An antibody Fv against a KTSC domain-containing protein

The target, a KTSC domain-containing protein from Gammaproteobacteria, ends in a glutamate, an acidic residue that lay directly against the antibody's loops. All structures and binding outcomes described here were computed rather than measured.

Target sequence: MTPYANRSGDSGVVAYALVGDAIVVEFDGGALYLYDDVRPGAAQVRRMRALARAGRGLSGYISREVVGYRARLE

Starting Fv: VH: QVHLVQSGAEVKKPGASVKVSCKASGYDISLLLIHWVRQAPGQRLEWMGWIFPLIDYTRYSQKFQDRVTITRDTSASTAYMELSSLRSEDTAVYYCALLGTEFDGKLINIWGQGTMVTVSS VL: DIVMTQSPDSLAVSLGERATINCKSSQNLFSSLFGKNLRAWYQQKPGQPPKLLFYWDFIRGSGVPDRFSGSGSGTDFTLTISSLQAEDVAVYYCHQSKNSPLTFGGGTKVEIK

Predicted structure:
């Protein structure tokens, strides 16, 4: 897992991992979420991967735009 | 169906270590977030930590972080929990579990059968 | 840590009667990001691992009879058995998965009166 830079300072995202064409996101509650080309789909996953690397806007994008997740790993 | 099968009961002396195994069958262990939870006789369930085997990523309860190590062997489809510096209060049933894995909208909640660890002189 | 407080500690109920178990969390369990309360109810019989009854916003676990129901808010929630059966004798635990460490209630032992 790579720490999320959280450049805005108000994100609930703690860390992420880029795994193949997918992304795993850790939130401050400790849960992990898997996003892949099945759900929410490749386009949104590419956007999420870019936002994760940038360290800004990932949580907002997830809450406003992302249509779902492939798995919740609790 | 996913099944979690744990190693057998253990009797240990104070100061020893115990390593409990948890073999996952019916699914790729690398995509399972495997929790360890213990229960002393007559007591509530107590969360110890978890591992995400795909990336060897762990989180530990602060209470246990100095004495617990959770590991995996993905080729053996097995997770391990090792507790060191055992005390009599560590006598409990130790469970591995999938507590809230939701995959494709379906929740997977599966517990191993439990491993009794008895610490006595 | 989120403290989960159950009441009562034990409950004796006649066969066919209603049993009600309460759980209070020290913090709200609602996740605004996902629109769900991150909580669960477990049943545990002697010598067995816990069995999931309900999760999140009272989604029924696999094979859970209709006589079991859940209700409540993000801080106060209940498990109800509308008509107690002999096989319902167990200890019941509430659980939260919103914050690490994951925590469980102290348990409610349900017995036949």
């Amino acid at each position: 897992m790579t720490p999320y830079a959280n450049r805005s300072g108000d994100s609930g995202v703690v860390a992420y991992a880029l795994v193949g064409d997918a992304i795993v996101v850790e939130f401050d509650g400790g849960a992990l979420y898997l996003y892949d080309d099945v759900r929410p789909g490749a386009a949104q996953v590419r956007r999420m991967r870019a936002l994760a690397r940038a360290g800004r806007g990932l949580s907002g994008y997830i809450s406003r735009e992302v249509v779902g997740y492939r798995a919740r790993l609790e | 169906q996913v099944h979690l099968v744990q190693s057998g009961a253990e009797v240990k002396k104070p100061g020893a270590s115990v390593k409990v195994s948890c073999k996952a069958s019916g699914y790729d262990i690398s995509l399972l977030l495997i929790h360890w939870v213990r229960q002393a006789p007559g007591q509530r369930l107590e969360w110890m930590g978890w591992i995400f085997p795909l990336i060897d990523y762990t989180r530990y309860s602060q209470k246990f972080q100095d004495r617990v190590t959770i590991t995996r062997d993905t080729s053996a489809s097995t997770a391990y929990m090792e507790l060191s510096s055992l005390r009599s209060e560590d006598t409990a049933v130790y469970y591995c579990a999938l507590l809230g894995t939701e995959f494709d909208g379906k929740l997977i909640n599966i517990w191993g059968q439990g491993t009794m660890v008895t610490v006595s002189s | 840590d989120i403290v989960m407080t159950q009441s009562p500690d034990s409950l004796a109920v006649s066969l066919g009667e209603r049993a009600t178990i309460n759980c209070k969390s020290s913090q709200n369990l609602f996740s605004s990001l996902f629109g769900k309360n991150l909580r669960a109810w477990y049943q545990q019989k002697p010598g067995q691992p816990p069995k999931l009854l309900f999760y999140w916003d009272f989604i029924r676990g696999s094979g859970v009879p209709d006589r079991f129901s859940g209700s409540g808010s993000g801080t106060d929630f209940t498990l109800t058995i509308s008509s107690l059966q002999a096989e319902d004798v167990a200890v019941y635990y509430c659980h939260q998965s919103k914050n690490s460490p994951l925590t469980f209630g102290g348990g409610t032992k349900v017995e036949i009166k």

Heavy- and light-chain residues carry the prefixes H: and L: and are numbered sequentially along each chain, not by an antibody scheme. Unprefixed residues belong to the target. Initially, CDR-H3 ran along Tyr69 to the terminal Glu74, CDR-H2 covered Val24, Glu26 and Leu32, and CDR-L1 lay against Phe27 and Tyr33. Each candidate was built from and compared with the best design so far, the current lead.

(1) The first candidate was H:W50Y + L:S97G + L:S100G. H:Trp50 had packed on Leu32, L:Ser97 had hydrogen-bonded to Glu74, and L:Ser100 had a backbone bond to Gly29. After these edits, the binder was predicted to hold the target more loosely than the starting design did. All three replacements only grazed the target, so the lost packing and hydrogen bonds probably shared the blame.

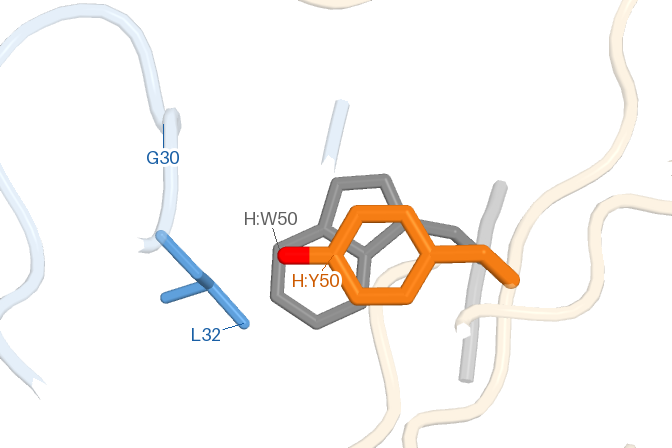
H:W50Y near Gly30 and Leu32, with the old side chain gray, the new one orange and target residues blue. Each close-up shows one of several predicted models, with close polar atoms joined by dashes; only those that persist from model to model count as bonds in the text.

(2) In H:H35Y + H:Y57W + L:K98H, the original histidine had bonded to the Glu74 backbone, the tyrosine had bonded to Glu26, and the lysine had brushed Gly29. Introducing these edits lowered predicted binding. H:Tyr35 still bonded to Glu74, but H:Trp57 packed without bonding to Glu26, and H:Phe52 left Leu32. Either loss may have contributed.

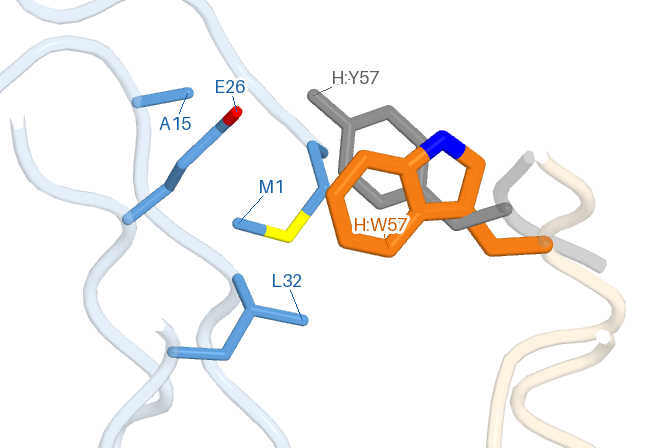
H:Y57W with Met1, Glu26 and Leu32.

(3) H:L33K replaced a CDR-H1 leucine that packed on Leu32, Leu73 and Glu74. The edit was expected to improve binding, and this candidate became the current lead. Lysine kept that packing and added hydrogen bonds to the backbone of Gly30, Leu73 and Glu74. Its hydrocarbon stem apparently stood in for leucine while its amine reached backbone oxygens.

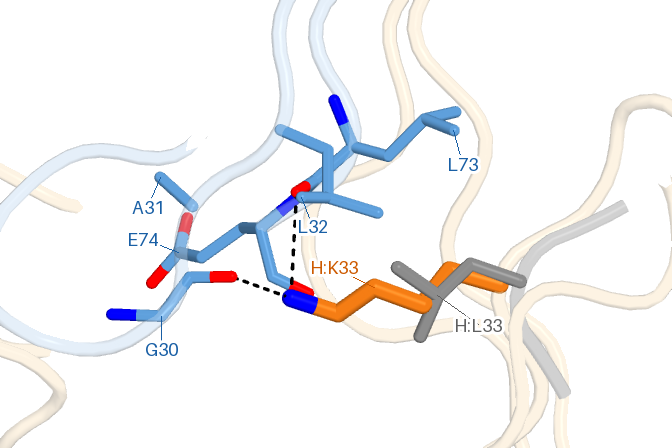
H:L33K among Gly30, Leu32, Leu73 and Glu74.

(4) L:F34L removed a CDR-L1 ring that rested on Phe27 and Tyr33. The modelled binder held on about as tightly as the current lead, which was retained. Leucine packed only on Tyr33, suggesting that a smaller hydrophobic group sufficed.

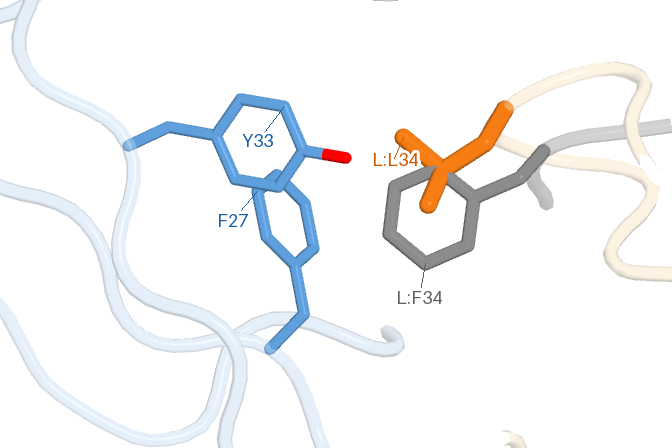
L:F34L beside Phe27 and Tyr33.

(5) H:F103Q changed a CDR-H3 phenylalanine that packed on Ala71. Introducing it left predicted binding intact, and it was not adopted. Glutamine also packed on Ala71, so the ring seemed dispensable. H:Asp104 lost its backbone bond and salt bridge to Arg70, perhaps offset by a backbone bond gained between H:Gly100 and Glu74.

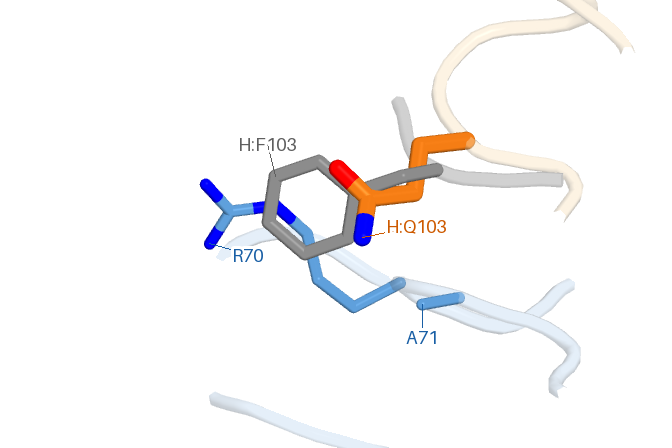
H:F103Q beside Arg70 and Ala71.

(6) H:W50V + H:G100R + L:W56D altered a tryptophan on Gly30 and Leu32, a glycine whose backbone bonded to Arg72, and a tryptophan against Arg72 and Glu74. The combination was expected to leave binding as it was, and the current lead stood. H:Val50 lost steady contact. H:Arg100 formed a salt bridge with Glu74 but approached the like-charged Arg72, which paired with L:Asp56. Gains and losses may have cancelled.

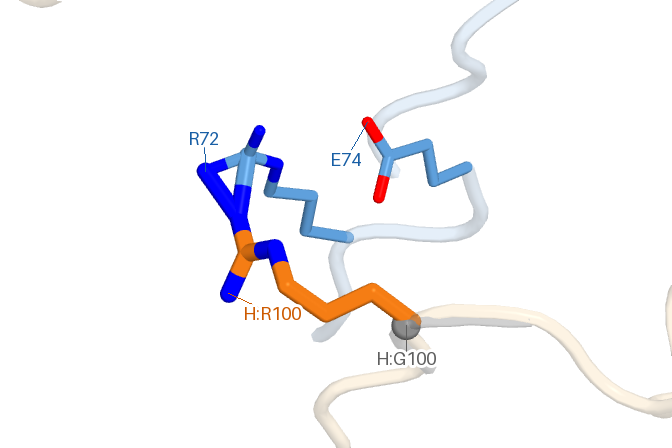
H:G100R with Arg72 and Glu74.

(7) Next came H:F52N + H:G100D + L:F34S. H:Phe52 had covered Val24, Leu32 and Leu73, H:Gly100 had bonded to Arg72, and L:Phe34 had rested on Phe27 and Tyr33. The predicted hold was far looser than the current lead's. H:Asn52 scarcely reached the hydrophobic patch, L:Ser34 shifted to Tyr69, and H:Lys33 lost Gly30 and Leu32. A new salt bridge from H:Asp100 to Arg72 apparently could not repay the lost packing.

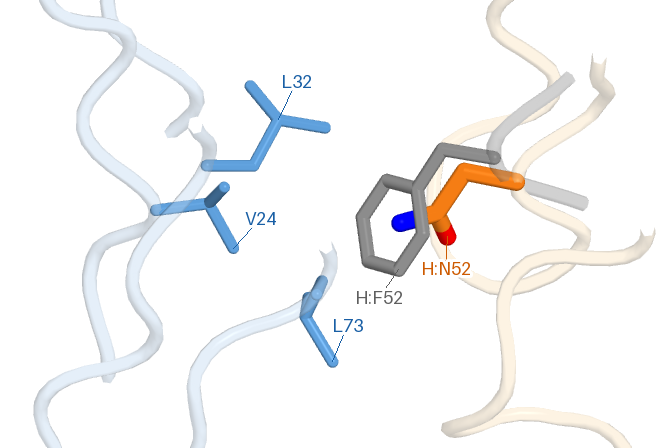
H:F52N with Val24, Leu32 and Leu73.

(8) H:G100V alone added a side chain to the CDR-H3 glycine that bonded to Arg72. Introducing it raised predicted binding, and it joined H:L33K in the current lead. Valine packed on Glu74 and bonded to it backbone to backbone, although H:Glu102 lost a salt bridge to Arg72. Glycine had made the same backbone bond in candidates 4 and 5, so added packing or a stiffer loop was the likelier cause.

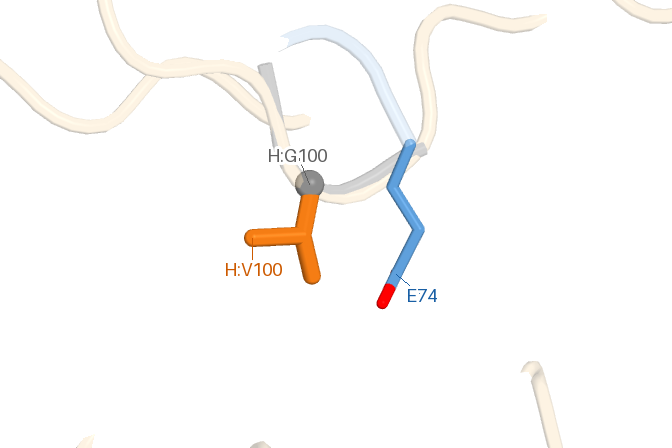
H:G100V beside Glu74.

(9) L:K98R exchanged a CDR-L3 lysine that lay at the fringe of Asp28 and Gly29. The edit was expected to leave binding unchanged and was set aside. Arginine kept the positive charge and remained just as marginal, forming no salt bridge.

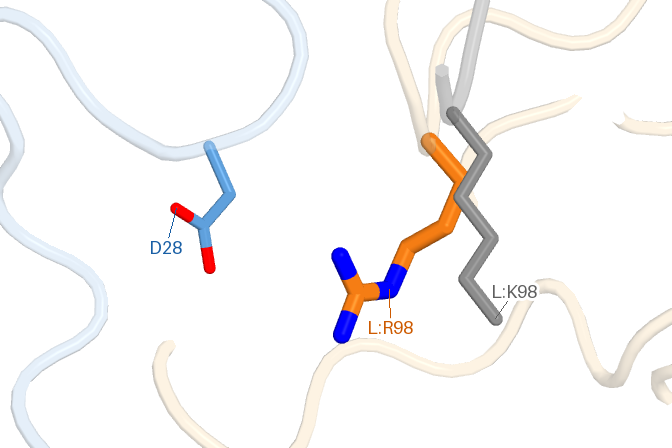
L:K98R near Asp28.

(10) H:F52Y + H:T101K + L:N99W changed the ring over Val24, Leu32 and Leu73, a threonine grazing Arg72 and Leu73, and an asparagine grazing Gly29. The binder was predicted to hold on far more loosely than the current lead. H:Tyr52 kept its partners, H:Lys101 packed on Leu73 and L:Trp99 on Asp28, so the contacts did not explain the drop. A hydroxyl on the hydrophobic patch or a lysine near Arg72 might have been costly.

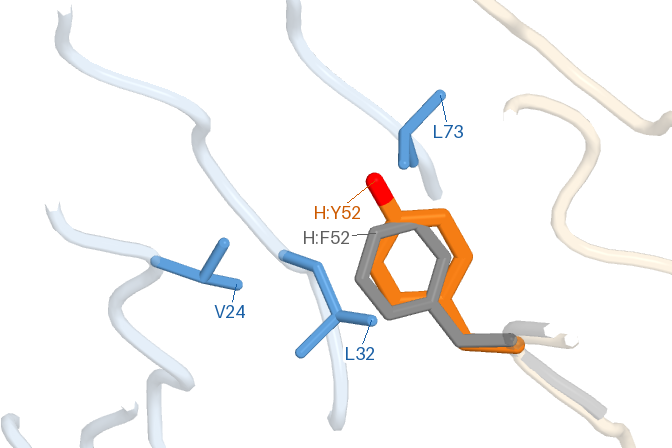
H:F52Y with Val24, Leu32 and Leu73.

(11) In H:E102R + L:F34Y + L:S97D, the glutamate had bonded to Tyr69 and the Arg72 backbone, the phenylalanine had packed on Phe27 and Tyr33, and the serine had bonded to Glu74. Introducing the set sharply lowered predicted binding. H:Arg102 lost Tyr69, L:Tyr34 lost Phe27, and L:Asp97 placed a negative charge beside Glu74, which also lost its bond to L:Trp56. Repulsion was a plausible contributor, though no edit was isolated.

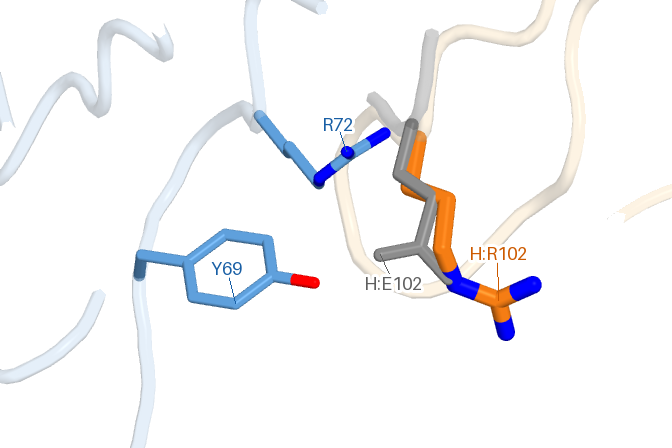
H:E102R with Tyr69 and Arg72.

(12) H:S30N changed a CDR-H1 serine with no steady target contact. It was expected to leave binding as it was and was not kept. Asparagine likewise stayed out of reach.

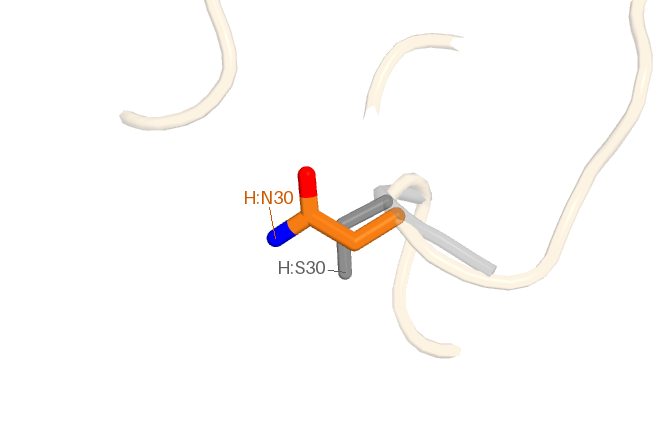
H:S30N, with no target residue close enough to be drawn.

(13) L:L38M replaced a CDR-L1 leucine that just reached Arg72. The modelled hold was about as tight as that of the current lead, which stayed. Methionine only brushed Glu74, apparently trading one marginal contact for another.

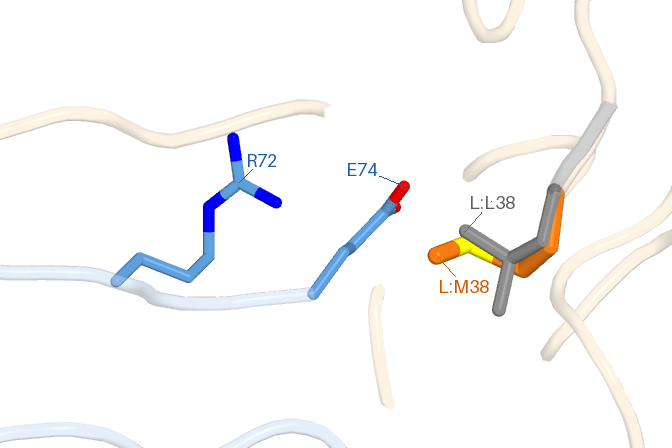
L:L38M near Arg72 and Glu74.

(14) H:Y57M removed the CDR-H2 tyrosine that packed on Met1 and Glu26 and hydrogen-bonded to the latter. Introducing it lowered predicted binding. Methionine kept the packing but not the bond, as tryptophan had in candidate 2, which suggested that the tyrosine hydroxyl mattered.

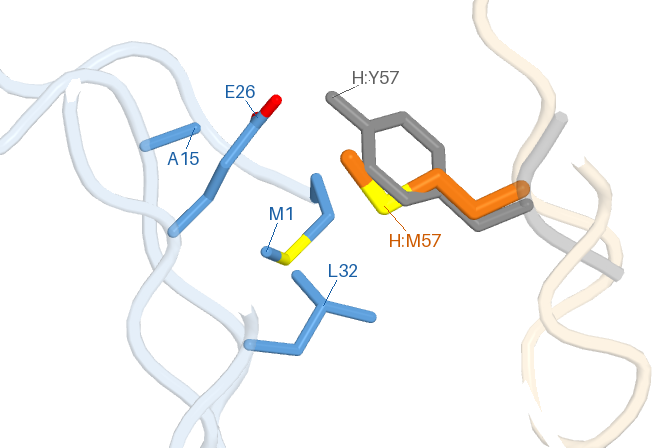
H:Y57M with Met1, Glu26 and Leu32.

(15) H:V100L + H:T101W + H:F103Q altered CDR-H3 where valine engaged Glu74, threonine grazed Arg72 and Leu73, and phenylalanine packed on Ala71 and Leu73. The set was expected to weaken binding. H:Leu100 kept Glu74 and H:Trp101 packed on Leu73, but H:Gln103 reached only Ala71 and H:Asp104 lost its bonds to Arg70. Since H:F103Q had been tolerated earlier, the added bulk may have disturbed the loop.

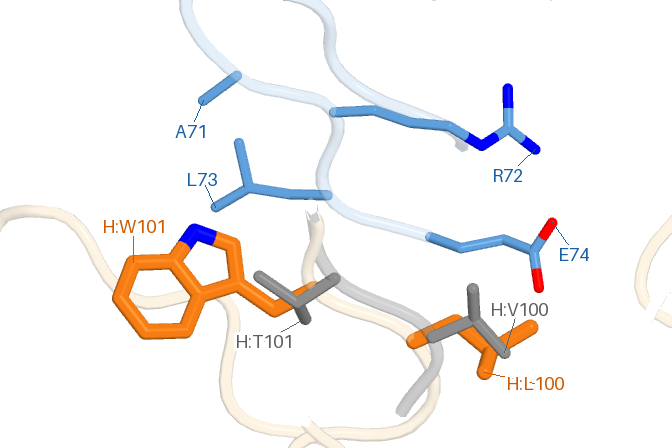
H:V100L and H:T101W along Ala71, Arg72, Leu73 and Glu74.

(16) H:I55F + H:E102D + L:F34S changed an isoleucine on Met1, the glutamate bonded to Tyr69 and Arg72, and the ring on Phe27 and Tyr33. The predicted hold was far looser than the current lead's. H:Phe55 gained Ala17 and Val19, but the shorter H:Asp102 lost its bonds, L:Ser34 again moved to Tyr69, and H:Leu99 took over Glu74 from H:Val100. CDR-H3 had probably slipped out of register.

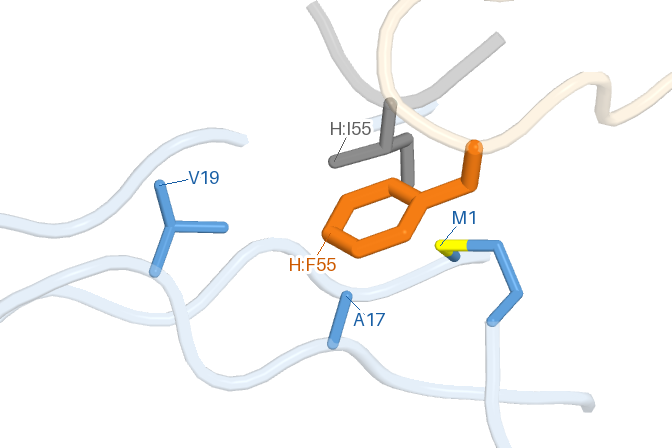
H:I55F with Met1, Ala17 and Val19.

(17) In H:F103I + L:S31H + L:K98R, the phenylalanine had packed on Ala71 and Leu73, the serine had no steady contact, and the lysine had grazed Asp28 and Gly29. Introducing these edits raised predicted binding, and the candidate became the current lead. H:Ile103 made only glancing contact, while L:His31 bonded to the side chain and backbone of Asp28 and L:Arg98 formed a salt bridge with it. As L:K98R alone had been neutral, histidine may have helped organize this pairing, but credit could not be assigned to one edit.

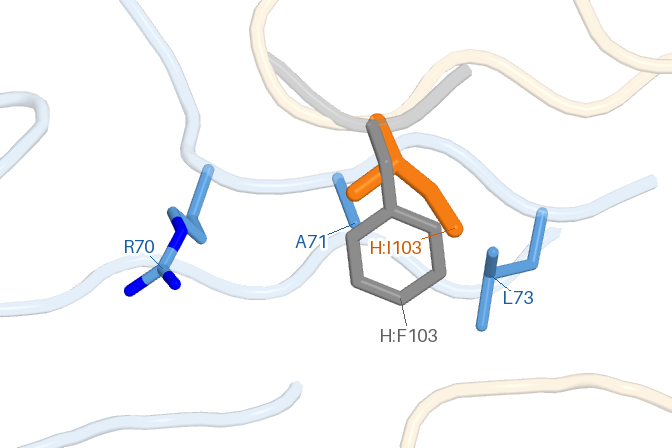
H:F103I with Arg70, Ala71 and Leu73.

The best design overall carried H:L33K + H:G100V + H:F103I + L:S31H + L:K98R. It was predicted to bind far better than the starting Fv, and its interface was modelled with confidence.

Final Fv: VH: QVHLVQSGAEVKKPGASVKVSCKASGYDISLLKIHWVRQAPGQRLEWMGWIFPLIDYTRYSQKFQDRVTITRDTSASTAYMELSSLRSEDTAVYYCALLVTEIDGKLINIWGQGTMVTVSS VL: DIVMTQSPDSLAVSLGERATINCKSSQNLFHSLFGKNLRAWYQQKPGQPPKLLFYWDFIRGSGVPDRFSGSGSGTDFTLTISSLQAEDVAVYYCHQSRNSPLTFGGGTKVEIK

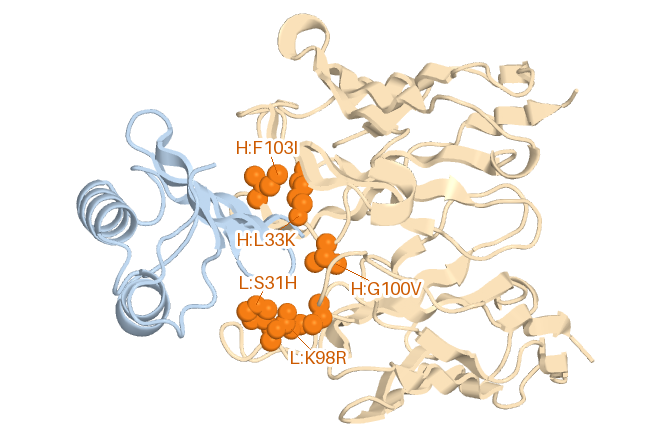
The final complex, with the target pale blue, the binder pale orange and side chains that differ from the start as orange spheres.

The predictions favored a binder that enclosed Glu74 with hydrogen-bond donors (H:Lys33, H:His35, L:Trp56 and L:Ser97) and a compact hydrophobic side chain, H:Val100. The preceding stretch suited backbone pairing with acidic CDR-H3 residues, H:Glu102 reaching Tyr69 and H:Asp104 meeting Arg70. Elsewhere they favored phenylalanine at H:52 over Val24, Leu32 and Leu73, tyrosine at H:57 beside the H:Arg59 salt bridge to Glu26, and a hydrophobic group at L:34. The best design also offered Asp28 a donor and a positive charge together.

They argued against giving up the tyrosine's bond to Glu26. Less certainly, because these edits came in combinations, they disfavored an acid at L:97 beside Glu74, polar replacements at H:52 or L:34, bulky residues at H:101, and shortening or reversing the charge of H:Glu102.